The target is a bacterial YopX protein domain-containing protein.

Target sequence: MGKKWPTNENIHIGGIFKETFRDECGSSCAFYQVVGKRAKTLVELRPIRGEDFVDETCNLGLGQVLVRPLPGQFFEDAEIITVGVCTPSAIDGRNWLHGRGEDSWRCFSEMRDGEIAHLSGYDGFYAIDKLKKEGKLPS

Starting nanobody, numbered sequentially along the chain like the target: EVQLVESGGGLVQAGGSLGLSCSASGLISSINSMGWYRQAPGKQREFVARIYSGGTAYYADTVKGRFTISRDNAKNTVYLQMNSLKPEDTAVYYCSSRYLGPIQYWGQGTLVTVSS

The predicted pose of the binder on its target:
Amino acid sequence: MGKKWPTNENIHIGGIFKETFRDECGSSCAFYQVVGKRAKTLVELRPIRGEDFVDETCNLGLGQVLVRPLPGQFFEDAEIITVGVCTPSAIDGRNWLHGRGEDSWRCFSEMRDGEIAHLSGYDGFYAIDKLKKEGKLPS
Amino acid sequence: EVQLVESGGGLVQAGGSLGLSCSASGLISSINSMGWYRQAPGKQREFVARIYSGGTAYYADTVKGRFTISRDNAKNTVYLQMNSLKPEDTAVYYCSSRYLGPIQYWGQGTLVTVSS
């Protein structure tokens, strides 16, 4: 009987994954970069920074902001997270990862080259205010 | 990990004021915002206020103009000043912090009772 458990074979060092979060303050996400692989089935992630920006598709009144991951730009004190591998999406082959133990509810989806994530709500309004203070949007 | 400890709850008459505080410890460099939620008996937990690391604050409509959230960065402490309190503000108040992604840390809660 052939093995059915997914392996980390197709997960690449330096690959980017995102985790999405929604609450009463809006939608947000976090980015992670693969820094290691273990035991054929495990992947090590480190959180990385993202860059907020806007374009003509953003409804600023709803706090909509675009976010791109910044490879190699790790948070100073962030812990490495060891995660498992899911069976890739049957629709488009996208890899995804899952938390372990008490964190088994957490899911991490692969980001492809050039893929952009989104913020909305209060997290987006905060990002818009920060962009204005940085001179990247008109006051 | 982040640990949160609330203090300042108690009994106060309607129209009065009360200040809450919440101290954060642990791996606090990754926290991007801190806030307050409350839960009255028989009701869902609701958002009260949130302050981001840069000092920008947001409030629920039901408390805007009466409550003020502030942060002392040196002490890693957030404060909620509650003025013009109403019996409807009676609830357990929870401090929260938002860490990267969907991970939120919660304090144990502190009871605020507003008597008429």

All structures and binding outcomes here are computed predictions, not measurements.

## Mutant 1: position 102

Compared with the starting baseline, the binder carrying histidine in place of Pro102 shows essentially no change in predicted affinity. Neither version of this CDR3 residue gives a reliable placement on the target, so there are no contacts to compare. Proline stays.

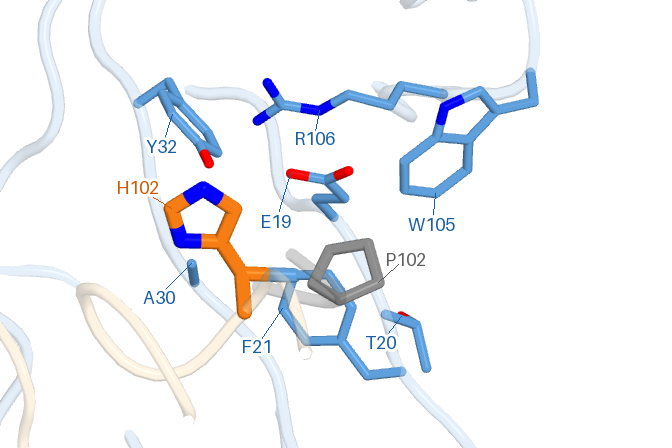
Histidine in place of Pro102 near target Phe21 and Trp105, with the old side chain gray, the new one orange and target residues blue. The close-ups each come from a single predicted structure, whose polar contacts are dashed; some don't hold up in repeat predictions, and the text doesn't count them.

## Mutant 2: position 33

In terms of predicted binding, alanine in place of Ser33 is an improvement. The binder now settles into a pose, but this CDR1 alanine makes no consistent target contact, so the effect may be indirect. This becomes the baseline.

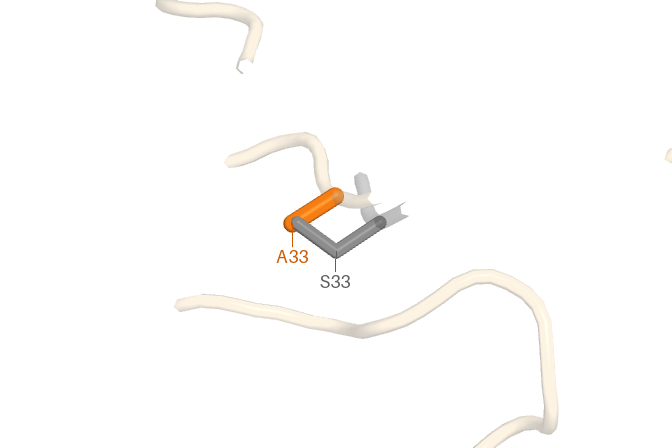
Alanine in place of Ser33, with no target residue close enough to draw.

## Mutant 3: position 101

Here is the call for asparagine in place of Gly101: predicted binding is down. The CDR3 glycine grazes target Ser28 and Cys29, while the mutant has no dependable pose. A polar side chain may suit this spot poorly.

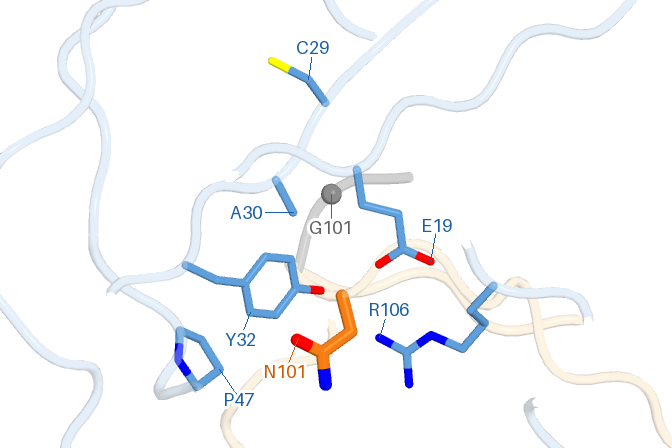
Asparagine in place of Gly101, overlaid on the earlier pose near target Cys29 and Ala30.

## Mutant 4: positions 52 and 58

Two changes come together in CDR2, asparagine in place of Tyr52 and leucine in place of Tyr58, and predicted binding declines sharply. Tyr52 hydrogen-bonds to target Asp123, including its backbone, and lies against Asp123 and Tyr126. Tyr58 rests on target Tyr122. Without both rings the pose becomes uncertain, though neither change can be blamed separately.

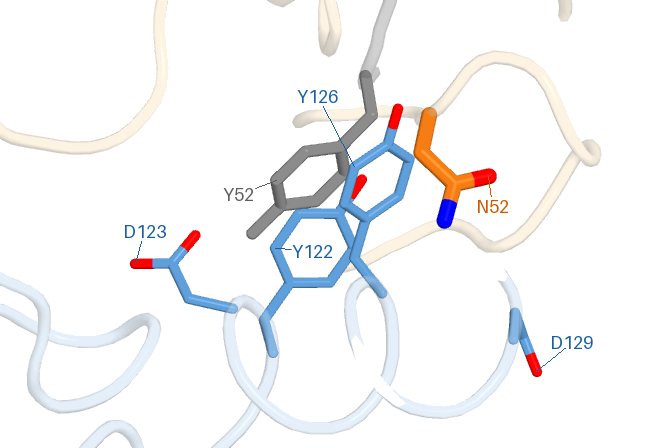
Asparagine in place of Tyr52, near target Tyr122, Asp123 and Tyr126.

## Mutant 5: position 54

Against the baseline, the binder with phenylalanine in place of Gly54 loses predicted affinity. The CDR2 glycine only brushes target Tyr126, and the mutant cannot be placed reliably. A bulky ring may be hard to fit here.

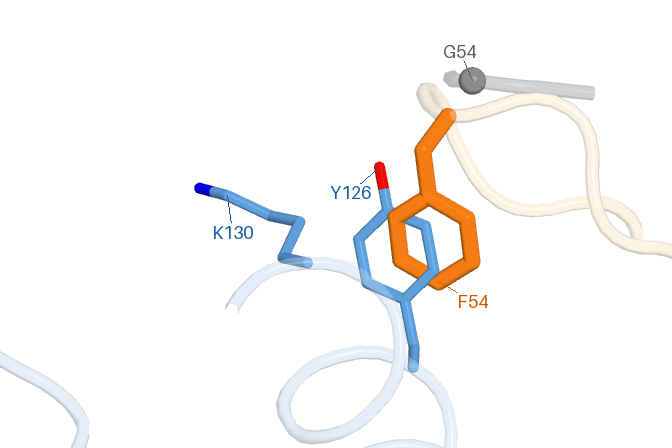
Phenylalanine in place of Gly54, overlaid on the earlier pose near target Tyr126 and Lys130.

## Mutant 6: positions 50 and 101

Proline in place of Arg50, together with leucine in place of Gly101, is a step backward for modelled binding. Arg50 in CDR2 lightly touches target Asp23, Cys25, Tyr122 and Asp123, and Gly101 skims target Ser28 and Cys29. The mutant has no clear pose. Proline could distort the backbone, but the two effects cannot be separated.

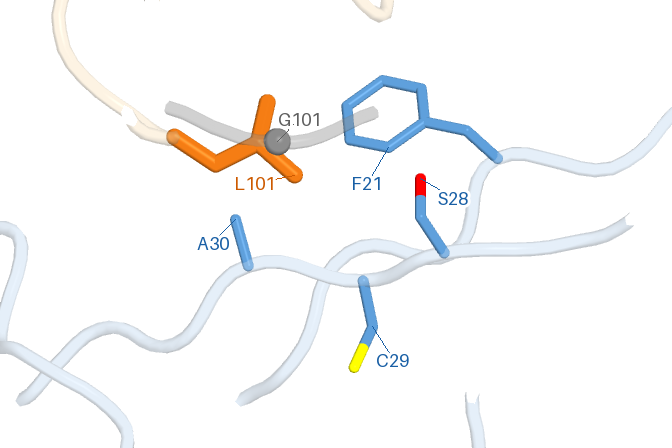
Leucine in place of Gly101, near target Phe21, Ser28, Cys29 and Ala30.

## Mutant 7: position 102

For serine in place of Pro102, predicted binding is down. In the baseline, proline nestles against target Thr20, Phe21, Ser28, Cys29 and Ala30. Serine leaves the pose unsettled, perhaps because it offers less nonpolar surface and loosens the loop.

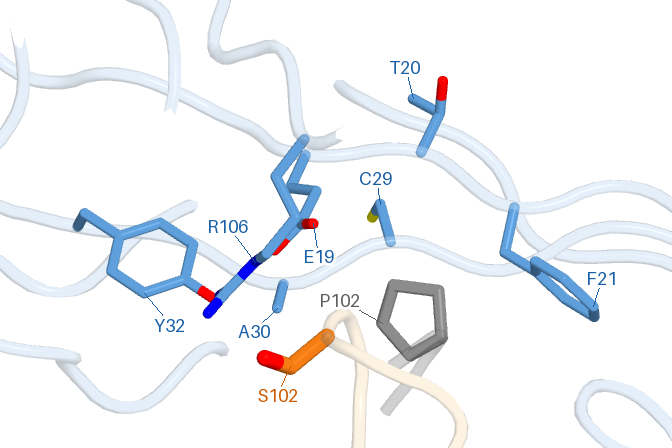
Serine in place of Pro102, overlaid on the earlier pose near target Thr20, Phe21 and Ala30.

## Mutant 8: positions 31 and 100

The binder receives aspartate in place of Ile31 and arginine in place of Leu100, and the predicted outcome is a large improvement. In CDR1, Ile31 has no lasting contact, whereas aspartate forms a salt bridge with target Arg49 and touches Phe75. In CDR3, Leu100 leans on target Phe75, whereas arginine pairs with target Asp52 and lies along Leu119.

The pose shifts too: binder Pro102 trades target Ser28 and Cys29 for Trp105, and binder Tyr37 loses its hydrogen bond to target Asp23. Both new charges find partners, so this mutant alone cannot apportion the credit. It becomes the baseline.

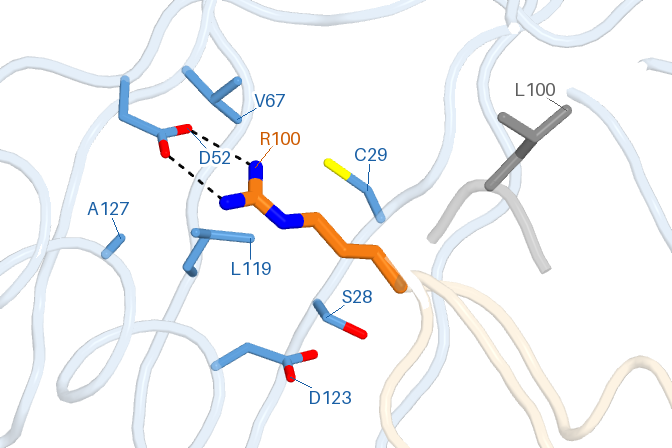
Arginine in place of Leu100 near target Asp52 and Leu119, with the old binder overlaid on the new pose.

## Mutant 9: position 102

Relative to the new baseline, the binder carrying glycine in place of Pro102 shows a large loss of predicted affinity. Proline sits against target Glu19, Phe21 and Trp105, while glycine merely grazes Glu19, Ala30 and Tyr32. Binder Arg100 also loses target Leu119, and binder Asp31 swaps target Arg49 and Phe75 for Lys130. As with serine, lost ring contact and added flexibility are plausible causes.

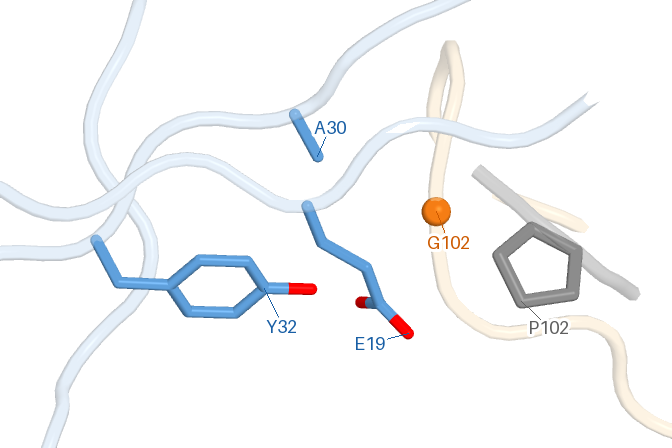
Glycine in place of Pro102 near target Glu19, Ala30 and Tyr32, with the old binder overlaid on the new pose.

## Mutant 10: position 98

In terms of computed binding, lysine in place of Arg98 is a step backward. Both form a salt bridge from CDR3 to target Asp123, but only arginine also hydrogen-bonds to target Ser28. Binder Asp31 again moves to target Lys130. Arginine's broad guanidinium group seems to supply more than charge.

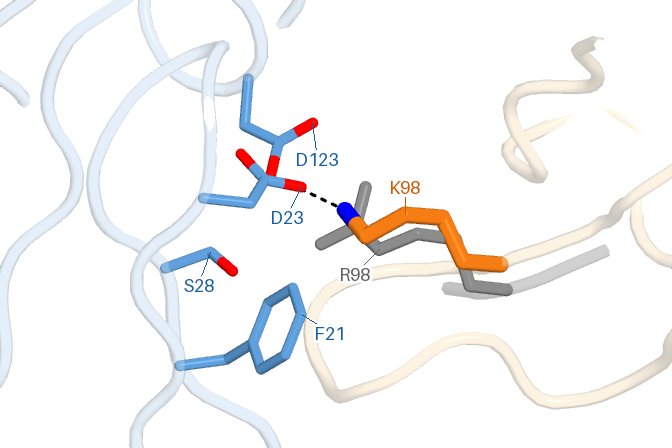
Lysine in place of Arg98, near target Ser28 and Asp123.

## Mutant 11: position 100

The call for leucine in place of Arg100 is that predicted binding is far down. The salt bridge to target Asp52 and the contact with Leu119 vanish, and leucine finds no steady partner. Binder Leu27, Tyr99 and Pro102 also lose target Asp77, Phe75 and Trp105, respectively. Since Asp31 is retained, this reversal shows that Arg100 matters in its own right.

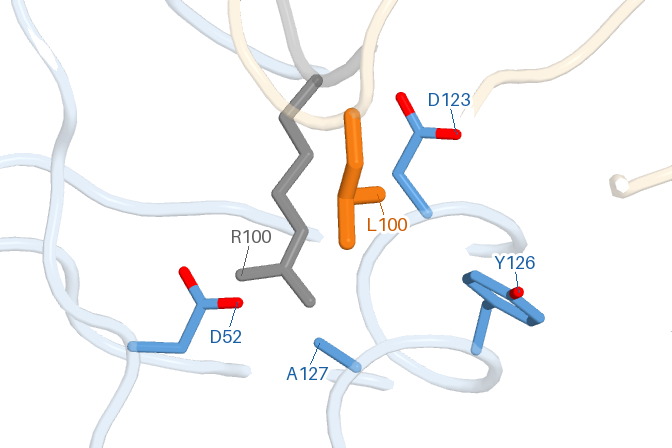
Leucine in place of Arg100 near target Asp52, with the old binder overlaid on the new pose.

## Mutant 12: position 54

The change is aspartate in place of Gly54, and predicted binding stays about level. Glycine has no stable contact in this pose, while aspartate meets target Tyr126 and forms a salt bridge with Lys133. Binder Asp31 loses target Phe75. The new ion pair may barely repay the cost of shedding water, and glycine stays.

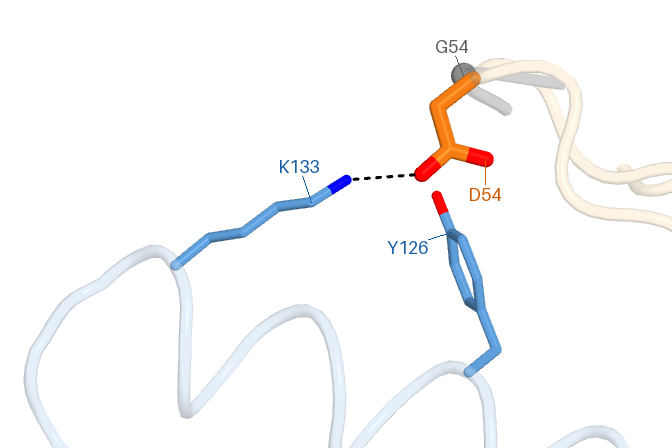
Aspartate in place of Gly54, near target Tyr126 and Lys133.

## Mutant 13: position 101

Compared with the baseline, the binder with isoleucine in place of Gly101 gains predicted affinity. Glycine only skims target Phe21, Ser28 and Ala30, whereas isoleucine presses against Ala30. In CDR1, Ile28 gains target Ala78 as Leu27 loses target Asp77. Binder Asp31 exchanges target Arg49 and Phe75 for a hydrogen bond to Tyr126 and a salt bridge to Lys130.

A branched nonpolar side chain probably fills space that glycine leaves open. The earlier leucine is no clean comparison, since it came with Pro50 and before the pose shifted. This becomes the baseline.

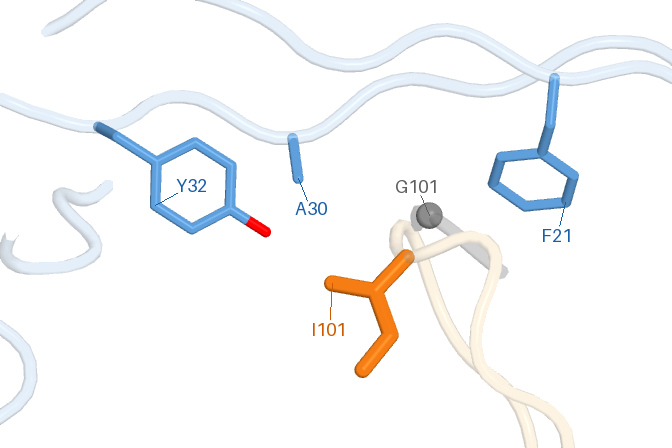
Isoleucine in place of Gly101, near target Phe21, Ala30 and Tyr32.

## Mutant 14: position 103

For modelled binding, proline in place of Ile103 is a large step backward. The CDR3 isoleucine contacts target Trp105 and Arg106, while proline keeps only Arg106. Binder Tyr37 loses target Glu24, and binder Asp31 loses its bond to target Tyr126. New contacts from binder Phe47, Thr56 and Arg98 to target Glu24, Tyr126 and Asp123, respectively, do not compensate. Consecutive prolines may constrain the loop unfavorably.

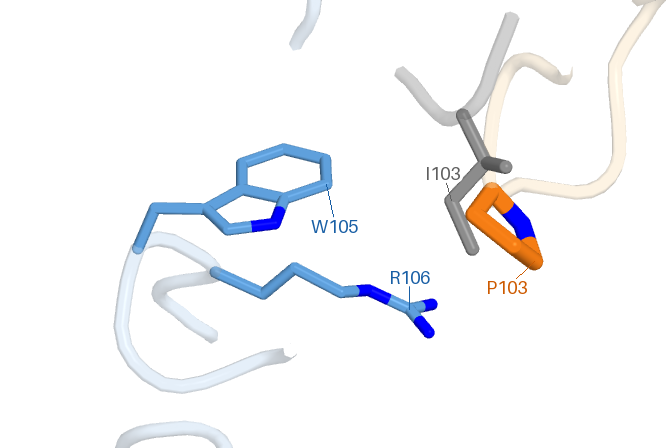
Proline in place of Ile103, near target Trp105 and Arg106.

## Mutant 15: position 98

With lysine in place of Arg98 on this baseline, predicted binding is far down. Arginine here lies against target Phe21 and Asp23 and forms a salt bridge with Asp23. Lysine pairs with both Asp23 and Asp123 but loses that packing. Once again, shape appears to matter alongside charge.

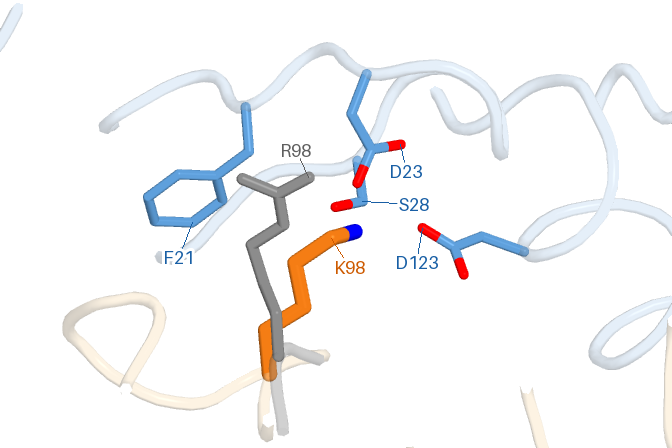
Lysine in place of Arg98, near target Phe21, Asp23 and Asp123.

## What the predictions favor

The best design is mutant 13, carrying Ala33, Asp31, Arg100 and Ile101. It is predicted to bind far better than the start, with moderate confidence in its interface.

Its sequence: EVQLVESGGGLVQAGGSLGLSCSASGLISSDNAMGWYRQAPGKQREFVARIYSGGTAYYADTVKGRFTISRDNAKNTVYLQMNSLKPEDTAVYYCSSRYRIPIQYWGQGTLVTVSS

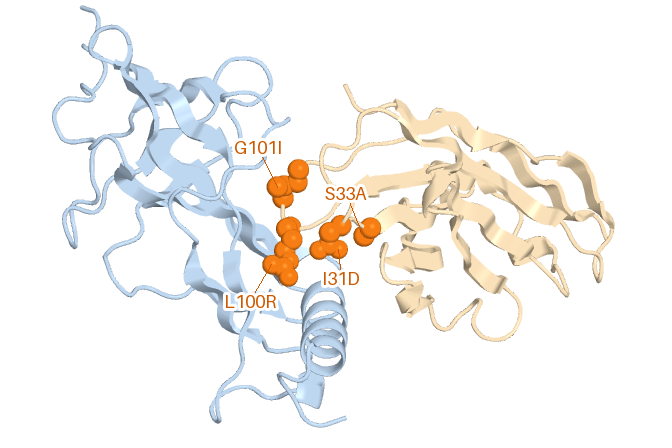
The final complex, with the target pale blue, the binder pale orange and side chains that differ from the start as orange spheres.

The clearest preferences lie in CDR3. The predictions favor arginine at 98, against target Phe21 and Asp23, and at 100, reaching target Asp52 and Leu119. A nonpolar run follows: Ile101 on target Ala30, Pro102 on target Phe21 and Trp105, and Ile103 on target Trp105 and Arg106.

The target's helical patch at Tyr122, Asp123 and Tyr126 appears to want aromatic, hydrogen-bonding partners, supplied by binder Tyr52, Tyr58 and Tyr99, with binder Arg50 countering Asp123. Framework Tyr37 and Phe47 cover target Glu24. Binder Asp31 pairs with target Lys130, though its own contribution is untested, and alanine is preferred to serine at binder position 33.

In the binder, the predictions argue against lysine at 98, leucine at 100, asparagine at 101, serine or glycine at 102, proline at 103, phenylalanine at 54, and replacing Tyr52 and Tyr58 together. An extra salt bridge alone does not guarantee better predicted binding.